# Designing a minibinder against PqqD

The site on PqqD, the pyrroloquinoline quinone biosynthesis peptide chaperone from a Hydrogenedentes bacterium, poses a problem of mixed chemistry. Aromatic and aliphatic side chains lie beside charged ones and a strand that offers backbone hydrogen bonds. A binder has to cover the nonpolar surface while leaving the polar groups with partners or access to water. All structures and binding outcomes here are computed predictions, not measured results.

Target sequence: MQPAMVATRRALLPLRIPHARGSEQMSTTFQVSRPQLVSFSRYRWDKIREQHQIVYPEGVLVLNETGSHIVKLLDGRSLDDLIKELSEKFDGADVAPDVIEYLEYLFNHGLLRDADANS

Starting binder, a three-helix design of 73 residues: SNKLSEAELEKEKKFAFKAMAKAYKGLSKKEKIKKFKELLEVLMEEPGPGPVEVDEKLYKKMVKEFEEFLDNQ

Predicted complex (target, then binder):
Amino acid sequence: MQPAMVATRRALLPLRIPHARGSEQMSTTFQVSRPQLVSFSRYRWDKIREQHQIVYPEGVLVLNETGSHIVKLLDGRSLDDLIKELSEKFDGADVAPDVIEYLEYLFNHGLLRDADANS
Amino acid sequence: SNKLSEAELEKEKKFAFKAMAKAYKGLSKKEKIKKFKELLEVLMEEPGPGPVEVDEKLYKKMVKEFEEFLDNQ
């Protein structure tokens, strides 16, 4: 598995450049309103390896437990609604920093799009 | 749900074709098509959110288009 190589290649295409790189904002280096997986990718549970995965053209990204909870909710709902749903799942915990960090991780692997983005 | 427009789908499809061909560069045309079919089957059968819904019609269309893409490389 060569995860760094795969993510870097997808991020190089000009069509998915986020706005958030001009100056550091208080939370992250990118912004997203309605996070979704990219078009030809899907969450899957791999029963043989007992792994949560995103399957996409270049291969598979293995998800940790937190990532699986996030990815299953990427249906075009707003970032606020995503955070609210996950906070409720985790007994009111402040999940926003973890969610935003994981979404940026997916973006850097070329696996995240914004349903509201003008392209 | 927020489905892609026809133009957006075409752009994302071309990106996916290039990614598939490169990732499996050492494989035969038949094996690359097999890998692409496997990806589409996950998209068609797995529950969960995604911007592209693949039904049997779109599956057949995209497989044919990927085959043509590989022939023109």

Each step makes one or two swaps in the baseline, the best design so far, and is compared with it. Swaps are always in the binder.

## Helix 1 and the loop after helix 2

Step 1 makes E12K and A19S in helix 1, where E12 rests against target S39 and F40, and A19 against target E58. The pair is strongly disfavored by the calculation, which cannot place the binder reliably. A lysine at 12 may be repelled by nearby target arginines, though the polar serine at 19 could also contribute.

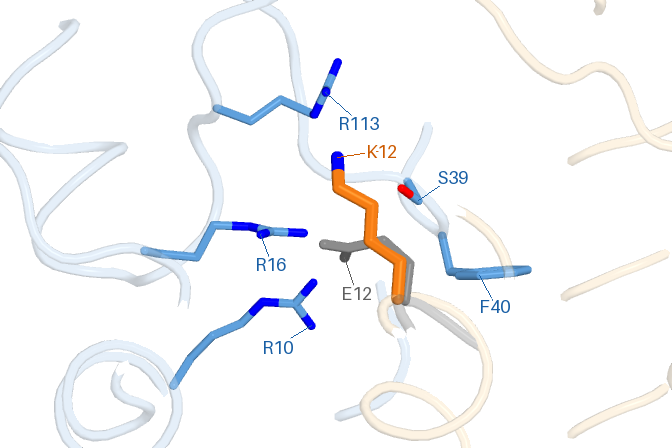
E12K near target S39, F40 and R113, with the variant overlaid on the baseline pose; in close-ups the old side chain is gray, the new one orange and target residues blue. These views use one predicted model apiece and draw its polar contacts as dashes; only those that persist from model to model count as bonds in the text.

Step 2 combines L40I in helix 2 with P49V in the following loop. L40 has no consistent target partner, while P49 lies against target K72, L74 and D75. The modelled interface deteriorates sharply. I40 reaches target F40, but V49 leaves the proline's partners and only grazes target R42. The proline ring may hold the loop in shape, although neither swap is tested alone.

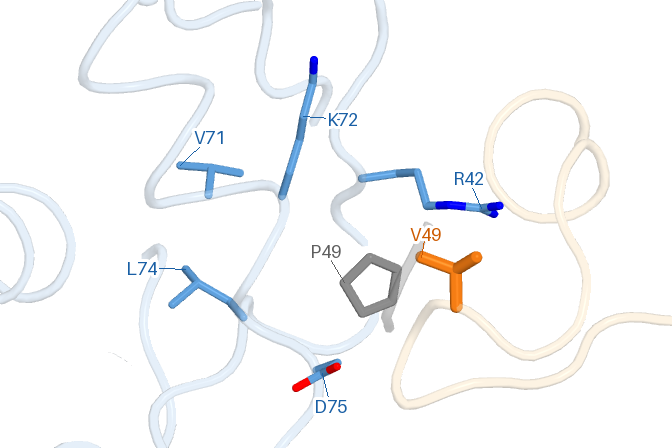
P49V with target R42, K72, L74 and D75.

## Helix 2 and the target's F40–R42 stretch

Step 3 is L43K. This helix 2 leucine contacts target F40, S41 and R42, and makes a backbone hydrogen bond with R42. The swap is computed to be highly unfavorable, and no reliable binding geometry emerges. The likely cost is that lysine brings a positive charge into a nonpolar contact beside a target arginine.

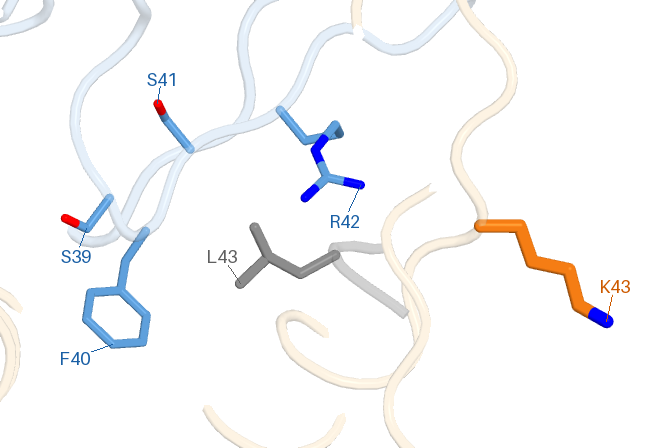
L43K, overlaid on the baseline pose, with target F40, S41 and R42.

Step 4 pairs L43R, at the same leucine, with L9F in helix 1, where L9 touches target F40. The calculation disfavors the result. The binder adopts a different pose, with F9 making no lasting contact and R43 just brushing target N108, H109 and G110. A positive charge at 43 is again the likely problem, but the two swaps are not separated.

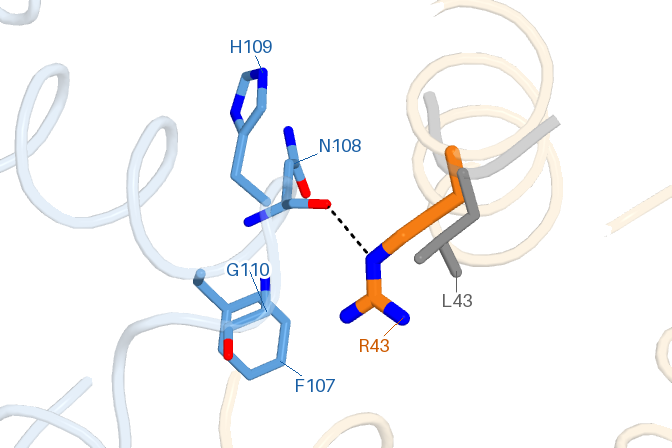
L43R with target N108, H109 and G110, with the old binder overlaid on the new pose.

Step 5 changes the same two leucines, both neighbors of target F40, with L9T and L43Y. This combination is computed to be very unfavorable, and the binder's position becomes uncertain. Threonine offers less nonpolar surface and tyrosine needs more room, so either could disturb the fit around F40.

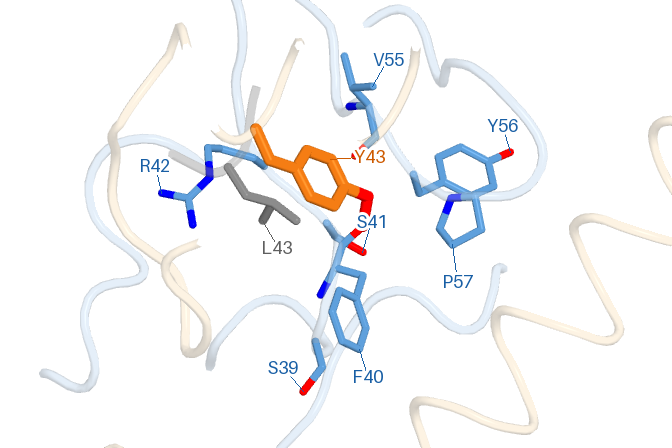
L43Y with target S39, F40, S41 and R42.

## Helix 1 and loop position 46

Step 6 introduces E8V and E46A. E8 in helix 1 has no regular partner, while E46 in the loop lies against target R44 and makes a backbone hydrogen bond with target R42. The modelled interface deteriorates. V8 meets target S119, and A46 keeps the backbone bond and touches R42 but no longer reaches R44. Binder E12 gains a hydrogen bond to the target S39 backbone and a salt bridge with target R113, but leaves F40, and binder L43 loses its packing against R42. The lost packing may outweigh the polar gains.

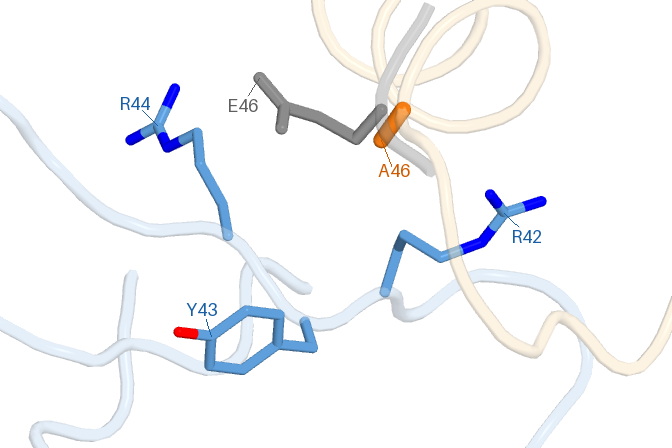
E46A with target R42, Y43 and R44.

Step 7 is E6K, at a helix 1 position with no persistent target contact. The computed outcome is essentially unchanged, and the swap is not kept. K6 also stays clear of the target, which probably explains why reversing the charge matters so little.

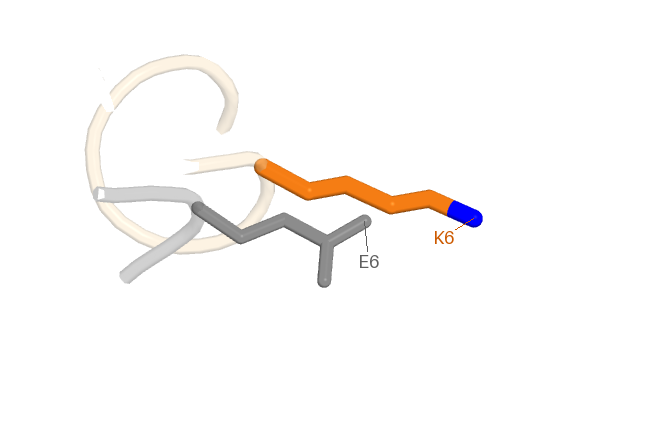
E6K, with no target residue close enough to be drawn.

Step 8 tries E12S on the glutamate that rests against target S39 and F40. The calculation has no clear preference, so the starting design remains the baseline. S12 hydrogen-bonds to S39 and still touches F40, while binder P51 picks up target Q36. A negative charge at 12 therefore seems dispensable when a small polar group can engage S39.

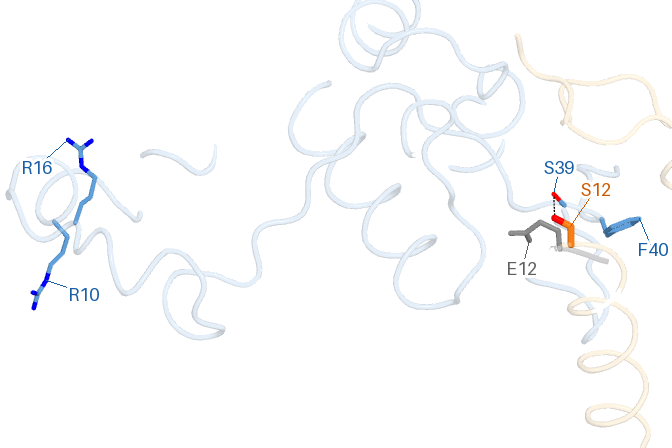
E12S with target R10, R16, S39 and F40.

Step 9 makes K11R and E12D. K11 only skims target S119, next to E12 with its contacts to target S39 and F40. The modelled interface improves, and both swaps enter the baseline. R11 remains marginal at S119, whereas D12 keeps both contacts and adds a hydrogen bond to S39. Aspartate may combine the short reach of serine with a charge suited to the nearby target arginines, but this step cannot divide the credit.

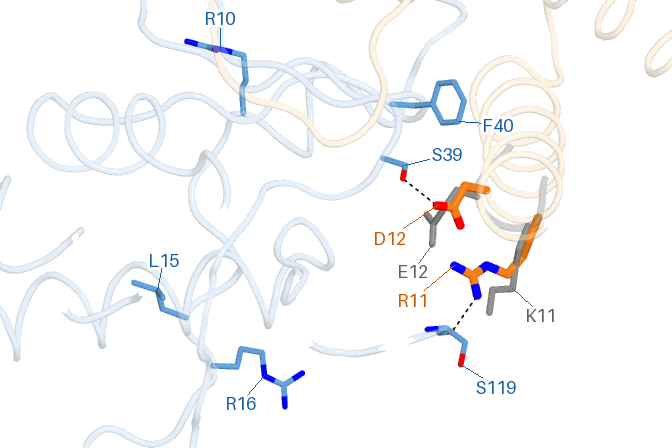
E12D and K11R with target R10, R16, S39, F40 and S119.

## Helix 2 and the target's V55–P57 patch

Step 10 combines A19P with L39M. A19 touches target E58, and L39 in helix 2 covers target V55, Y56 and P57. The calculation strongly disfavors the pair and finds no dependable placement for the binder. Proline lacks the backbone NH that a helix needs and may distort helix 1, so the result says little about methionine alone.

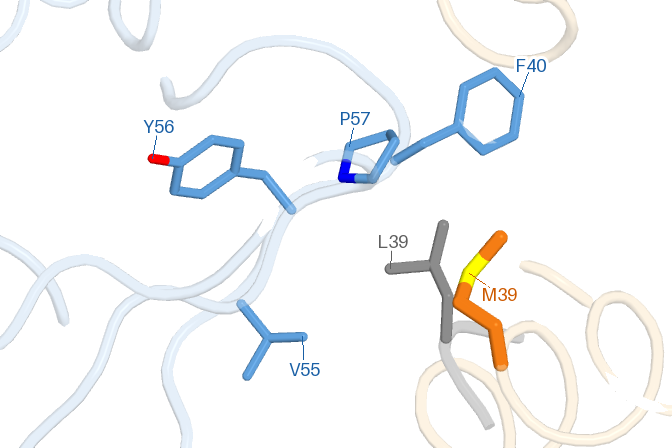
L39M with target F40, V55, Y56 and P57.

Step 11 tests L39W on that same patch, together with P47E at a loop proline in faint contact with target R42. The change is computed to be highly unfavorable. W39 touches target F40, Y56 and P57 but not V55, E47 finds no stable partner, and binder V42 loses target R42. The indole may be too large to sit as leucine does, and removing the proline may also loosen the loop.

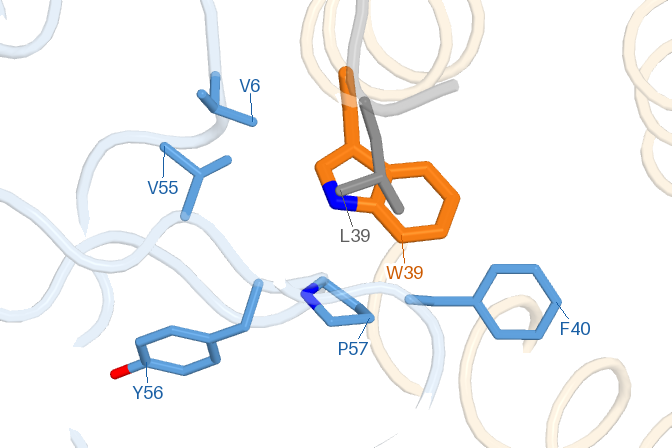
L39W with target F40, V55, Y56 and P57.

Step 12 makes L39F, again over target V55–P57, and E46Q at the loop residue that contacts target R44 and forms a backbone hydrogen bond with R42. The modelled interface deteriorates. F39 keeps the leucine's partners and adds target F40, while Q46 touches R42 and R44 but lacks the backbone hydrogen bond. Binder A19 gains target P57, but A23 loses target E58, and V42 loses target R42 and R44. The larger ring may push its neighbors away, though the glutamine could equally be responsible.

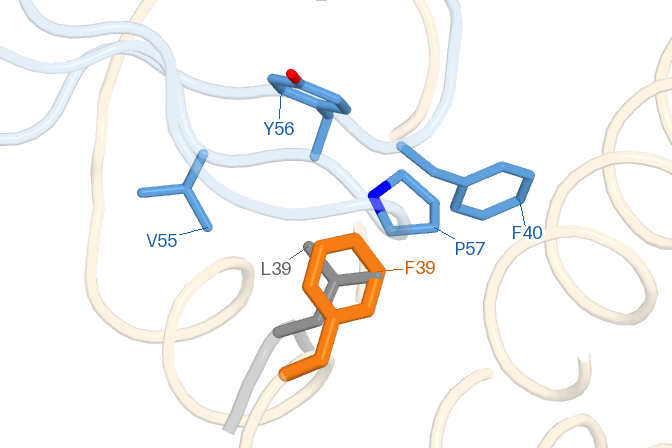
L39F with target F40, V55, Y56 and P57.

## Along the target's R42 strand

Step 13 applies L43Y alone, replacing the leucine that sits against target F40, S41 and R42. It is heavily disfavored by the calculation. Y43 touches the same residues and hydrogen-bonds to the backbone of F40 and S41, but the backbone bond to R42 is gone and binder V42 loses target V55. New contacts from binder N2, A19 and L40 do not compensate. Tyrosine is probably too bulky to let the binder sit properly against the strand, which may also account for step 5.

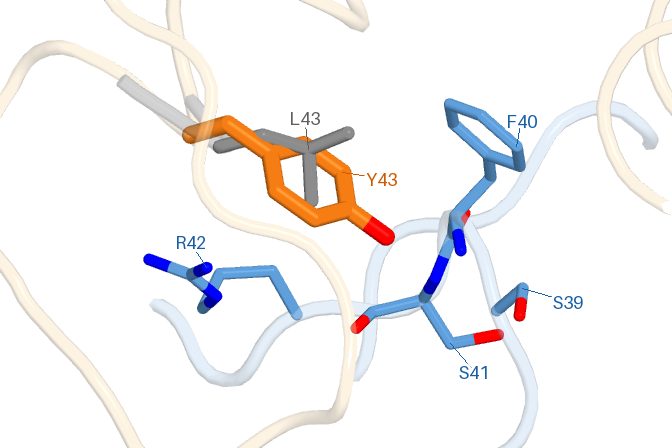
L43Y with target S39, F40, S41 and R42.

Step 14 combines R11K, a reversion at the residue grazing target S119, with V42I in helix 2, where V42 contacts target R42, R44 and V55. The pair is computed to be unfavorable. K11 has no consistent contact, and I42 retains only R44. Binder positions 9 and 12 lose their packing against target F40, and L39 loses V55. The extra methyl group may shift the helices off the surface, though the reversion could play a part.

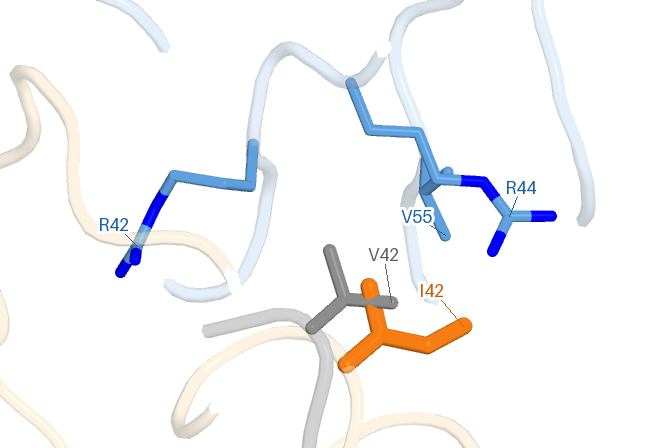
V42I with target R42, R44 and V55.

Step 15 is E46N, at the glutamate that lies against target R44 and hydrogen-bonds through the backbone to R42. The calculation favors it, and it joins the baseline. N46 keeps both interactions. Elsewhere, binder V42 loses target R42, L43 loses target S41, and R11 comes near the like-charged target R113, so the contacts do not explain the gain. Asparagine may simply suit the local backbone shape, as it often does just after a helix.

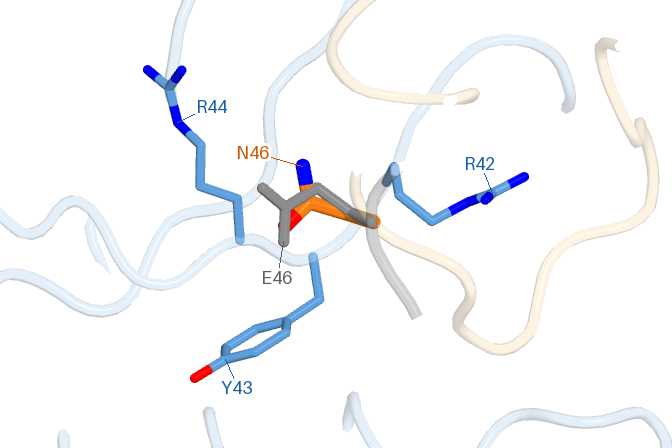
E46N with target R42, Y43 and R44.

Step 16 makes L9F and L43I. Both leucines touch target F40, and L43 also contacts R42 and holds a backbone hydrogen bond to it. The modelled interface improves, and both swaps are kept. F9 and I43 preserve those interactions, and binder E53 gains a salt bridge with target R42. Isoleucine keeps position 43 aliphatic and the same size, while phenylalanine may offer F40 a broader surface. Their separate contributions are unknown, but L9F also appears in step 4, which adds to the suspicion against binder R43 there.

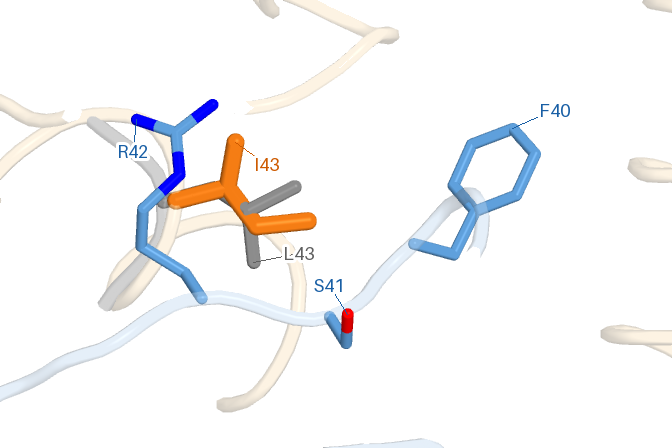
L43I with target F40, S41 and R42.

## The complete interface

The best design is that of step 16, carrying L9F, K11R, E12D, L43I and E46N. It is strongly favored over the start by the calculation, and its interface is predicted with confidence.

Final binder: SNKLSEAEFERDKKFAFKAMAKAYKGLSKKEKIKKFKELLEVIMENPGPGPVEVDEKLYKKMVKEFEEFLDNQ

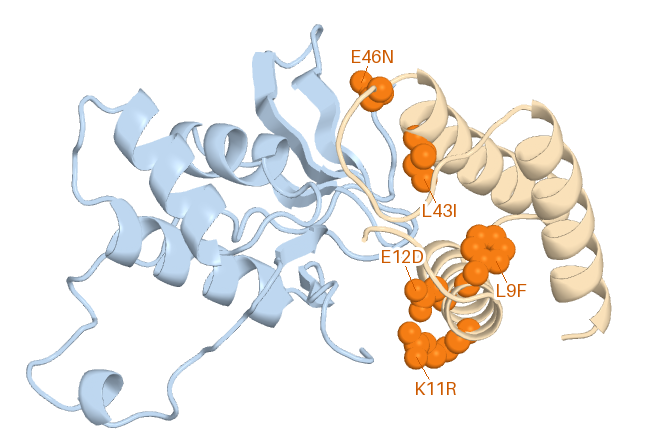
The final complex, with the target in pale blue, the binder in pale orange and side chains that differ from the start as orange spheres.

## What this target wants from a binder

The predictions favor a largely nonpolar enclosure around target F40, supplied by binder F9, K13, A16, I43, V52 and M62. Position 43 has the clearest requirement: leucine or isoleucine fits, while lysine and tyrosine are each disfavored alone and arginine is disfavored in a pair. At the rim, position 12 suits a short polar side chain that can hydrogen-bond to target S39, with aspartate in the best design.

Target R42 takes backbone hydrogen bonds from binder positions 43, 46 and 52, and a salt bridge from E53. Asparagine is the preferred residue tested at 46, beside target R44. Binder L39 and V42 cover the target's V55–P57 patch, with A19, M20 and A23 along target P57 and E58, and binder P49 rests on target K72, L74 and D75.

Although the evidence comes from paired swaps, the predictions also argue against larger side chains at 39 and 42, lysine at 12, proline within helix 1 and removal of the loop prolines at 47 and 49. Across the site they favor side chains that preserve the existing fit over bulkier ones that add contacts at their neighbors' expense.